The starting design was a nanobody that lay against a helical face of its target, a bacterial DUF302 domain-containing protein.

Target: MNTDMQHGLMRKKAHGDLDTVWKRLLDTLTAAKAPVFATVDHRANAQGAGLDMTGARVVIFGNPAVGTALMQAAPEAALDLPLKILVWESPDGVMLSWSDPAWIAGRYGAAPNLEVVAKMRGMLEKLTSAAAGS

Starting nanobody: QVQLAETGGGLVQPGGARTLSCAASESISGALFIGWYRQAPGKPRELVAEIFSDDELIYGDSLKGRFTISRDNAANTVNLQMNNLAPEDTALYYCNAFYFLDDDFDAYWGQGTQVTVSS

A model of the two together, with the target as the first chain:
């Protein structure tokens, strides 16, 4: 159960190792025809710099038709869009983390109860549940 | 609405073998991923094995080598072959499938089939 709502940080524990959770997430996005704009592999980047860390990967994704509505209401929200999901290794297993779209909307002065915010929240919940194996 | 039905559970002697089968009401080739989880009393649910739509297979770390997952498209089933069973394998085994149907993502779970390895 995710309990870190105070800072807009949502969290969910996942079944399987990092590669398994990551594959579920990407396959789910492909099935949804949700554009993936970028991925970031923080551990690979650290290793390229001669450093190391536990696994952490971010997918940056979204539907422009959905995200545009929020940016029209609050243009500076573009700093925190498109949406992102982090998959990372914690001491307690692989976790998914993401920013609550209502928190993003509120940060930039948009109403957190906008229909687009509810749509983003619902999509994030379903994507992260699929990735988590739950 | 997808229905999943597990069969093949029951009582087995240590060192024995058992095959579980999961029948689906939708084509299993249409699932994004489909597989098996288990839950022993007092323990959290854990992944046993999973097949992705591209036929990649994933096994839980402690189960690789003893358990084999396979897809039978003609029978429309996903099967779990379990070998060299031990009392710690006693659990309720669930079939799980994730589909994208009608523009929506949904996970479907069977009711589970009990495997009990006598001590």
């Amino acid at each position: 159960m995710n309990t870190d709502m105070q800072h807009g940080l949502m969290r969910k524990k996942a079944h399987g190792d990092l590669d398994t959770v990551w594959k579920r997430l990407l396959d789910t996005l492909t099935a949804a025809k949700a554009p993936v704009f970028a991925t970031v592999d923080h551990r690979a980047n650290a290793q390229g710099a001669g450093l190391d860390m536990t696994g952490a990967r971010v997918v940056i994704f979204g539907n422009p038709a959905v995200g545009t509505a929020l940016m029209q209401a609050a243009p500076e929200a573009a700093l925190d869009l498109p949406l992102k999901i982090l998959v990372w290794e914690s001491p307690d297993g692989v976790m998914l983390s993401w920013s609550d779209p209502a928190w993003i909307a509120g940060r930039y002065g948009a109403a957190p109860n906008l229909e687009v915010v509810a749509k983003m929240r619902g999509m994030l919940e379903k994507l992260t549940s699929a990735a988590a194996g739950s | 609405q997808v229905q999943l039905a597990e069969t093949g559970g029951g009582l087995v002697q240590p060192g024995g073998a058992r095959t579980l089968s999961c029948a689906a009401s939708e084509s299993i080739s249409g699932a994004l991923f489909i597989g098996w989880y288990r839950q022993a009393p007092g323990k959290p649910r854990e992944l046993v094995a999973e097949i992705f739509s591209d036929d990649e297979l994933i096994y839980g770390d402690s189960l690789k080598g003893r358990f084999t997952i396979s897809r039978d498209n003609a029978a429309n089933t996903v099967n779990l072959q379990m070998n060299n069973l031990a009392p710690e394998d006693t659990a309720l085994y669930y079939c799980n499938a994730f589909y994208f149907l009608d523009d929506d993502f949904d996970a479907y779970w069977g009711q589970g089939t009990q495997v009990t390895v006598s001590s």

Every structure and binding outcome here was computed, and none was measured. Numbering runs sequentially along each chain, without an antibody scheme.

The nanobody's CDR2 met the target's Thr20, Lys23 and Arg24 with a mix of acidic and hydrophobic side chains. Phe33 of CDR1 bridged the target's Arg24 and Ala130, while CDR3 brought phenylalanines to the surface around target Thr28, Ala32 and Ala130, and an aspartate to target Lys126. From the framework, Tyr37 hydrogen-bonded to target Arg24. Each step made substitutions in the incumbent, the best design so far, and was compared with it.

## Step 1: positions 52 and 98

The pair p.Phe52Tyr + p.Phe98Thr was predicted to destabilize the complex. Phe52 had rested against the target's Lys23 and Arg24. Tyrosine kept Lys23 and hydrogen-bonded to the backbone of target Thr20, but let go of Arg24. Thr98 lost the old ring's contact with target Ala130. New contacts elsewhere, including binder Phe33 with target Asp27, evidently did not compensate.

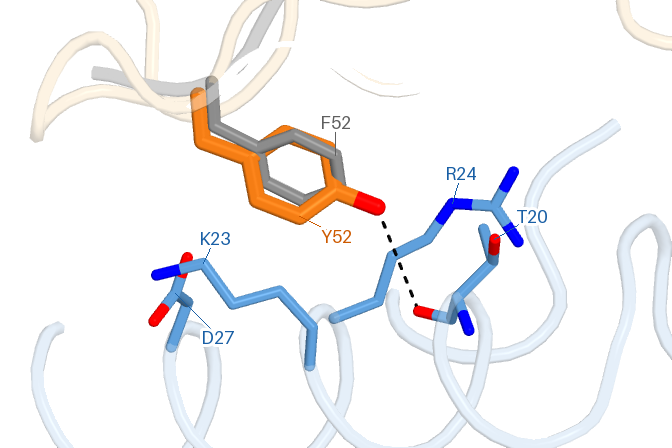
Here p.Phe52Tyr appears with the old side chain gray, the new one orange, and target Thr20, Lys23, Arg24 and Asp27 blue. The close-ups each come from a single predicted structure, whose polar contacts are dashed; only those that persist from model to model count as bonds in the text.

## Step 2: positions 33 and 100

With p.Phe33Gln + p.Phe100Val, affinity was expected to fall sharply. Phe33 had covered target Arg24 and Ala130, and Phe100 target Ala31 and Ala32. One ring became polar and the other shrank, plausibly exposing both patches, although the variant gave no reliable pose to inspect.

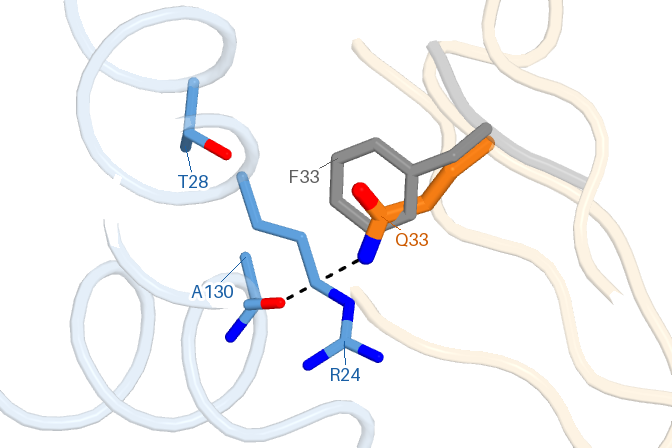
This view shows p.Phe33Gln with target Arg24, Thr28 and Ala130.

## Step 3: positions 52 and 104

Next came p.Phe52Arg + p.Asp104Asn, predicted to destabilize the complex severely. Its placement was uncertain, but charge offered an explanation. Arginine would bring a positive group toward the target's Lys23 and Arg24, while neutral asparagine could not keep Asp104's salt bridge to target Lys126.

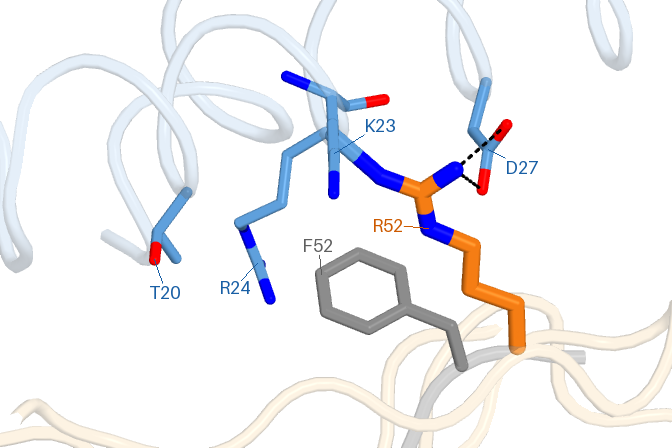
Target Thr20, Lys23, Arg24 and Asp27 surround p.Phe52Arg.

## Step 4: positions 32 and 100

The substitutions p.Leu32Phe + p.Phe100Leu were expected to reduce affinity greatly. Both original residues had touched target Ala31, so the change effectively moved a ring from CDR3 to CDR1. No dependable pose emerged, suggesting that shape mattered here as well as hydrophobicity.

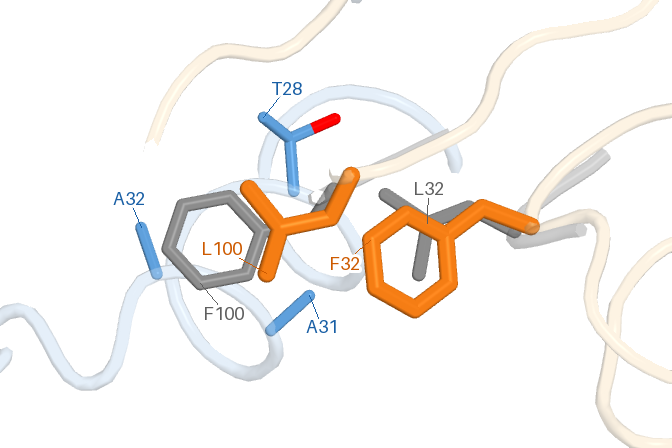
Both p.Leu32Phe and p.Phe100Leu appear with target Thr28, Ala31 and Ala32.

## Step 5: positions 33 and 105

For p.Phe33Ser + p.Phe105Tyr, the prediction was a much less stable complex, with no trustworthy arrangement. Serine removed the ring between target Arg24 and Ala130. Tyrosine added a hydroxyl where Phe105 had nestled among target Thr28, Ala32, Lys126 and Leu127, and burying an unpaired hydroxyl can be costly.

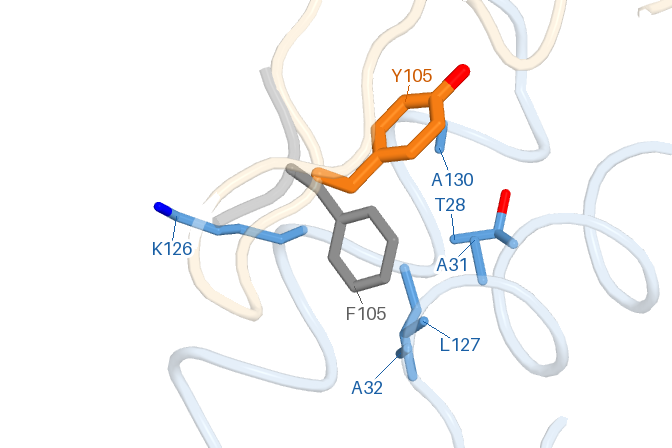
Overlaid on the incumbent's pose, p.Phe105Tyr is shown near target Thr28, Ala32, Lys126 and Leu127.

## Step 6: positions 54 and 105

Combining p.Asp54Glu + p.Phe105Met was expected to reduce affinity steeply. Glutamate retained the charge that had paired Asp54 with target Lys23, on a longer arm, and methionine offered a flexible hydrophobic chain around target Thr28 and Leu127. Without a credible pose, the size of the loss went unexplained.

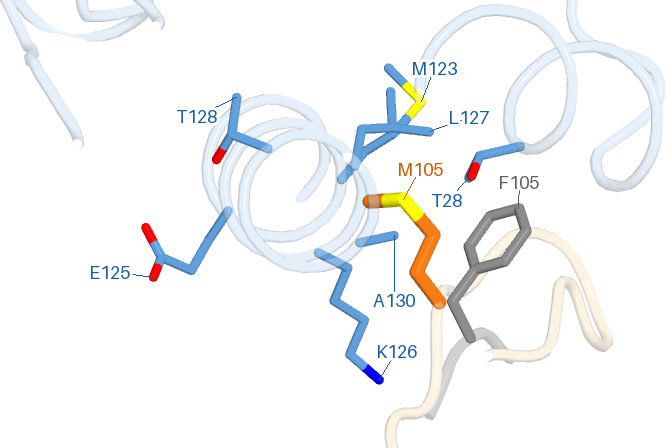
Here p.Phe105Met is laid onto the incumbent's pose near target Thr28, Lys126, Leu127 and Ala130.

## Step 7: positions 33 and 100

The pair p.Phe33Tyr + p.Phe100Ala was predicted to destabilize the complex heavily, and could not be placed with confidence. Alanine would leave target Ala31 and Ala32 largely uncovered, so the loss could not be pinned on tyrosine's extra hydroxyl near target Arg24 and Ala130.

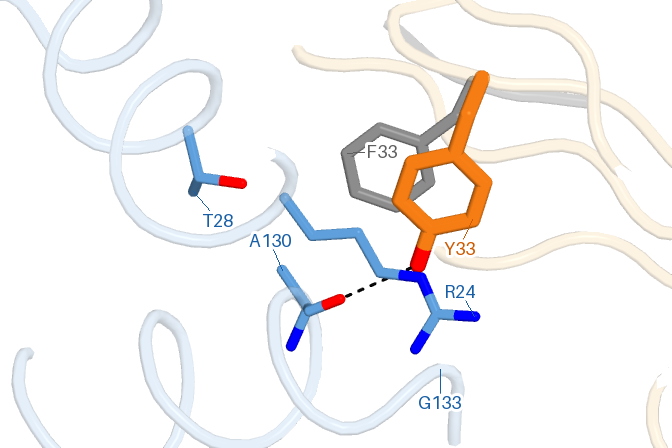
This view shows p.Phe33Tyr with target Arg24, Thr28, Ala130 and Gly133.

## Step 8: positions 56 and 105

The pair p.Glu56Asn + p.Phe105Ile was predicted to stabilize the complex and became the incumbent. Asn56 still leaned on target Lys23 but gave up the salt bridge. Ile105 retained only target Thr28 from the phenylalanine's broad footprint. Nearby, binder Asp106 gained a salt bridge to target Lys126, while binder Asp104 kept its own but stopped packing against that lysine. Perhaps the smaller residue let CDR3 settle differently, though neither substitution was tested alone.

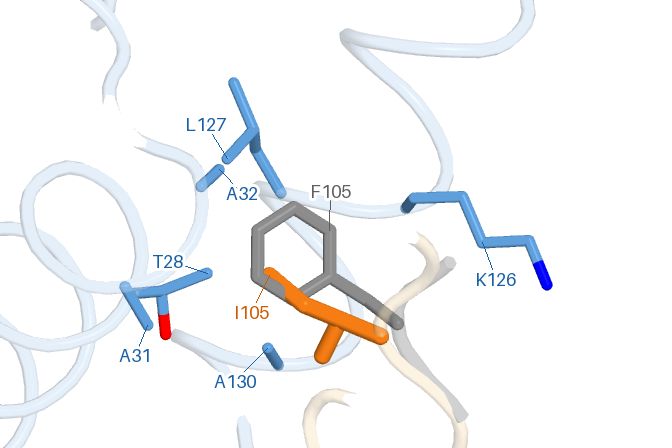
Target Thr28, Ala32, Lys126, Leu127 and Ala130 frame p.Phe105Ile.

## Step 9: positions 33 and 50

A large drop in affinity was expected from p.Phe33Asp + p.Glu50Asp, which yielded no convincing pose. Both original residues had engaged target Arg24, one by packing and the other by a salt bridge. The aspartates offered suitable charge for arginine, but probably lacked the ring's surface and the glutamate's reach.

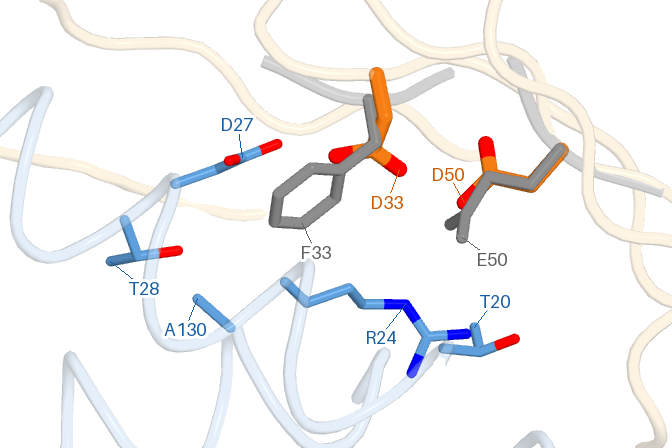
Laid onto the incumbent's pose, p.Phe33Asp and p.Glu50Asp appear near target Arg24, Asp27 and Ala130.

## Step 10: positions 33 and 54

With p.Phe33Trp + p.Asp54Glu, the complex was predicted to be strongly destabilized, and its geometry was unresolved. Each residue kept its character but grew. Tryptophan may have fitted poorly between target Arg24 and Ala130, or glutamate may have misplaced the charge facing target Lys23.

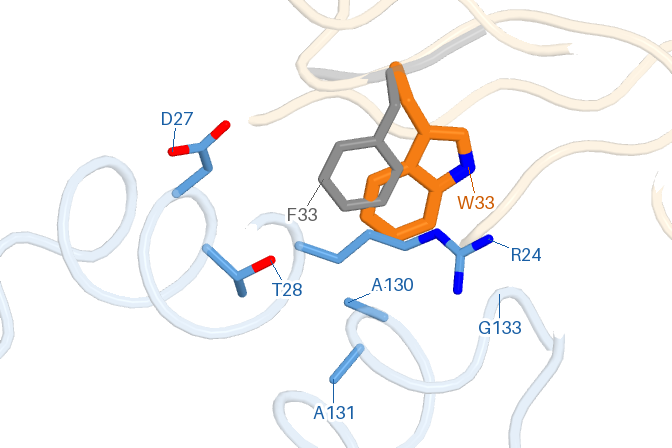
Here p.Phe33Trp is overlaid on the incumbent's pose near target Arg24, Asp27 and Ala130.

## Step 11: positions 52 and 104

The substitutions p.Phe52Leu + p.Asp104Leu were expected to reduce affinity drastically. No pose was reliable, but leucine at 52 lacked the flat face that had met target Lys23 and Arg24, and leucine at 104 could form no salt bridge with target Lys126.

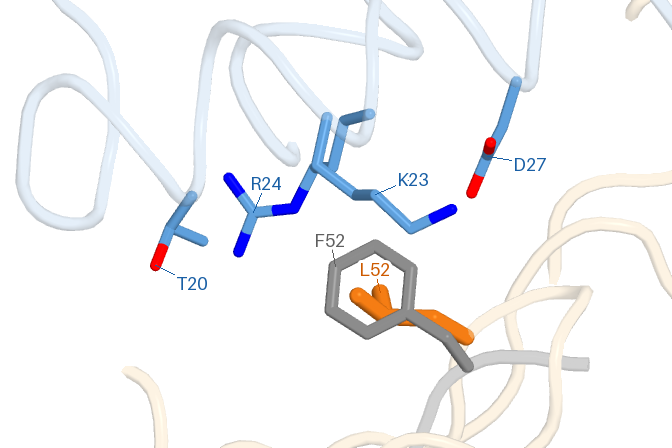
This view shows p.Phe52Leu with target Thr20, Lys23, Arg24 and Asp27.

## Step 12: positions 52 and 100

Severe destabilization was predicted for p.Phe52Val + p.Phe100Trp, with the binder's position left uncertain. Valine withdrew surface from target Lys23 and Arg24, while tryptophan added bulk over target Ala31 and Ala32. Either mismatch could have been responsible.

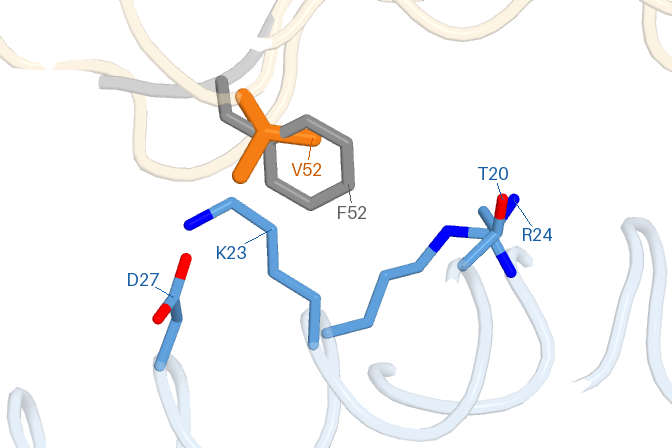
Superposed on the incumbent's pose, p.Phe52Val is drawn with target Thr20, Lys23, Arg24 and Asp27.

## Step 13: positions 52 and 105

The pair p.Phe52Asp + p.Ile105Leu was expected to reduce affinity. Asp52 traded the ring's packing for a salt bridge to target Lys23, but also sat close to the like charge of target Asp27. Leu105 shifted from target Thr28 to Lys126 and Ala130, and binder Asn56 lost touch with target Lys23. Repulsion and lost packing may have outweighed the new ion pair.

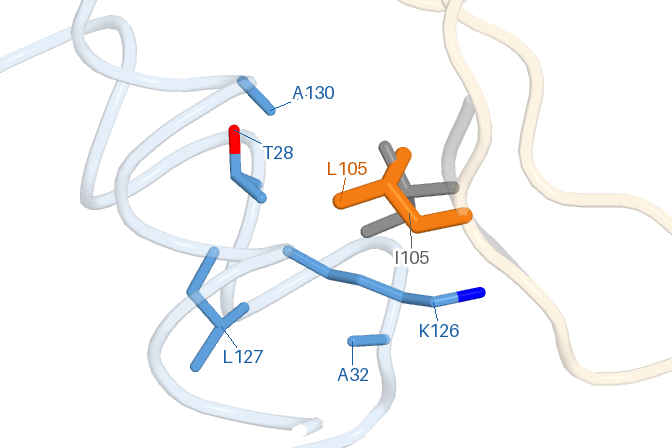
Target Thr28, Ala32, Lys126, Leu127 and Ala130 surround p.Ile105Leu.

## Step 14: positions 56 and 58

The pair p.Asn56Gln + p.Ile58Ala was expected to enhance affinity, and was carried forward as the incumbent. Gln56 stayed against target Lys23, and Ala58 still touched target Thr20 despite its smaller size. Binder Glu50 now packed against target Arg24 as well as pairing with its charge. CDR2 may have seated more closely, but the contacts did not reveal which substitution helped.

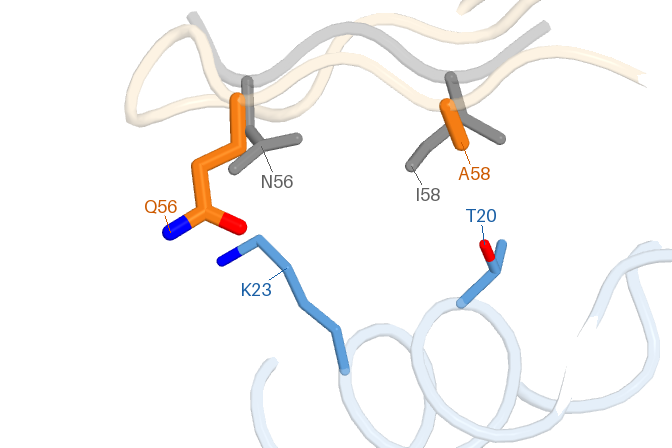
Both p.Asn56Gln and p.Ile58Ala appear with target Thr20 and Lys23.

## Step 15: positions 98 and 106

With p.Phe98Ser + p.Asp106His, predicted affinity was essentially unchanged, and the incumbent stayed. Phe98 had lain along target Ser129, Ala130, Gly133 and Ser134, and Asp106 had formed a salt bridge with target Lys126. Neither replacement made a lasting contact, suggesting that these interactions were dispensable, perhaps because binder Asp104 also served that lysine.

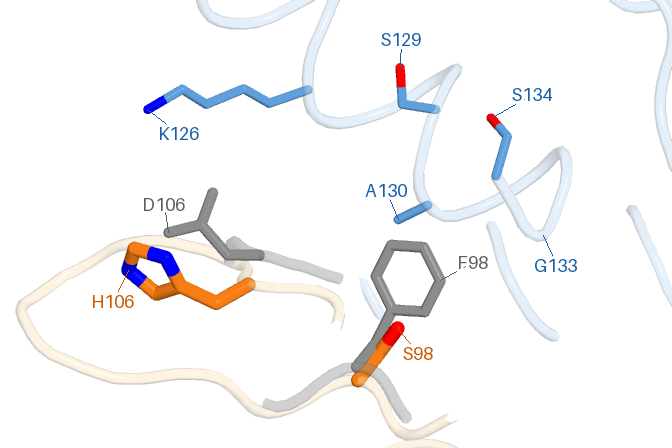
This view shows p.Phe98Ser and p.Asp106His with target Lys126, Ser129, Ala130, Gly133 and Ser134.

## Step 16: positions 32 and 33

The substitutions p.Leu32Phe + p.Phe33Trp were predicted to destabilize the complex greatly. Phe32 kept target Ala31, and Trp33 added target Asp27 to Arg24 and Ala130. However, binder Phe98 moved from target Ala130 and Gly133 toward Thr28 and Ala31, and binder Asp104 lost its salt bridge to target Lys126. The bulkier CDR1 seemed to have displaced CDR3.

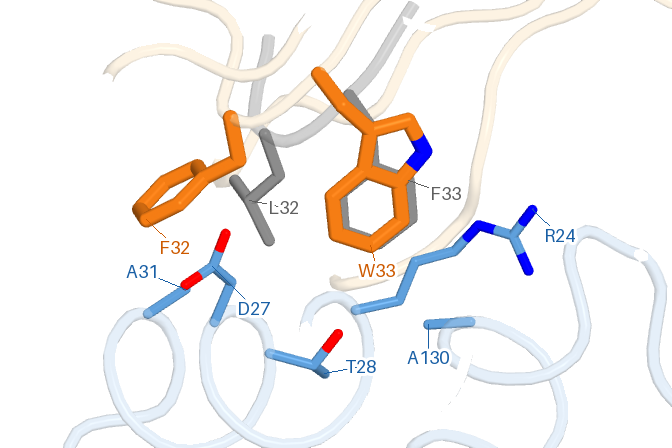
Target Arg24, Asp27, Thr28, Ala31 and Ala130 accompany p.Leu32Phe and p.Phe33Trp.

## Step 17: positions 52 and 106

Reduced affinity was expected from p.Phe52Tyr + p.Asp106Asn. Asn106 exchanged the salt bridge to target Lys126 for a hydrogen bond. Tyr52 again kept target Lys23 but lost Arg24, and binder Glu50 stopped packing on that arginine too. Since Asp106 had seemed expendable in step 15, the tyrosine was the likelier cause.

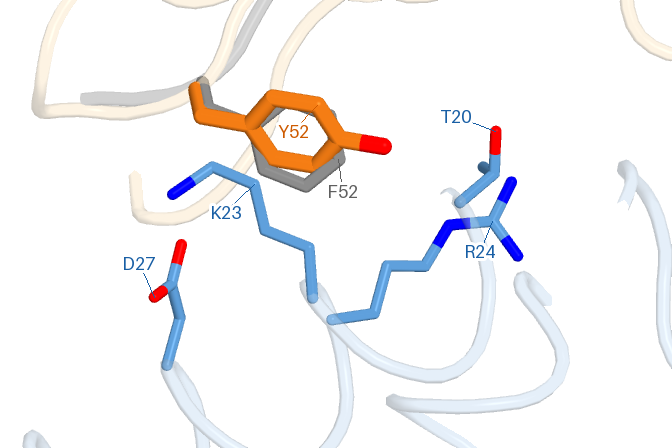
Here p.Phe52Tyr is drawn with target Thr20, Lys23, Arg24 and Asp27.

## Step 18: positions 33 and 50

The pair p.Phe33Leu + p.Glu50Val was predicted to destabilize the complex profoundly, leaving no dependable pose. Target Arg24 stood to lose both an aromatic neighbor and its salt bridge, and aliphatic side chains could not balance its charge.

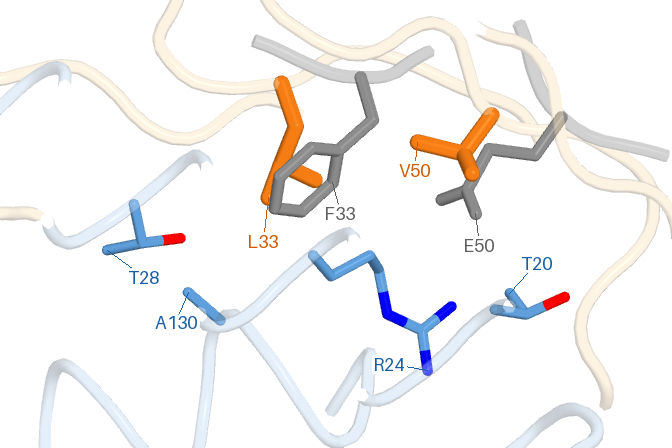
Both p.Phe33Leu and p.Glu50Val appear with target Thr20, Arg24, Thr28 and Ala130.

## The resulting design and the target's preferences

The best design came from step 14 and carried p.Glu56Gln + p.Ile58Ala + p.Phe105Ile relative to the start. It was expected to have far higher affinity, and its interface was modelled with confidence.

Final nanobody: QVQLAETGGGLVQPGGARTLSCAASESISGALFIGWYRQAPGKPRELVAEIFSDDQLAYGDSLKGRFTISRDNAANTVNLQMNNLAPEDTALYYCNAFYFLDDDIDAYWGQGTQVTVSS

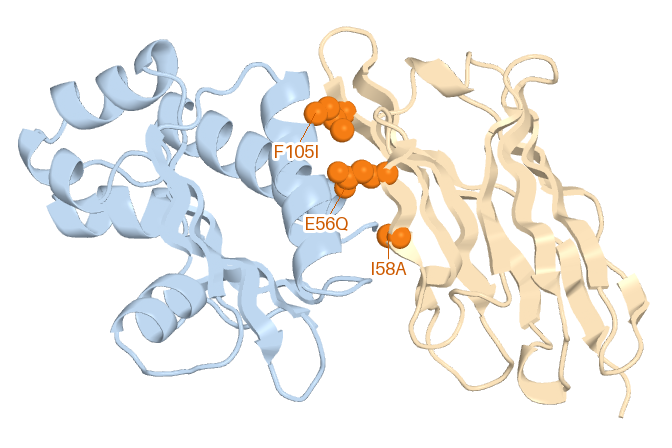
The whole final complex shows the target in pale blue and the binder in pale orange, with side chains that differ from the start as orange spheres.

Because substitutions always came in pairs, the lessons for single positions remained inferences. The predictions favored surrounding target Arg24 with the binder's Phe33, Phe52, Glu50 and Tyr37, which together supplied flat surfaces, opposite charge and a hydrogen bond. They also favored keeping binder Phe100 over target Ala31 and Ala32, binder Leu32 beside it, and the binder's Asp54 and Asp104 facing target Lys23 and Lys126, respectively. Every pair that altered position 32, 33, 50, 52, 54, 100 or 104 fared worse, even when the change was conservative.

There was more freedom elsewhere in the binder. The favored residues were a neutral amide at 56, a small side chain at 58 against target Thr20, and a compact, branched hydrophobe at 105 against target Thr28 and Ala130, while Phe98 and Asp106 could be replaced together at little predicted cost. The changes to avoid, by these predictions, were enlarging CDR1, replacing the phenylalanines at 33, 52 and 100, putting either charge at 52, and removing or resizing the acids at 50, 54 and 104.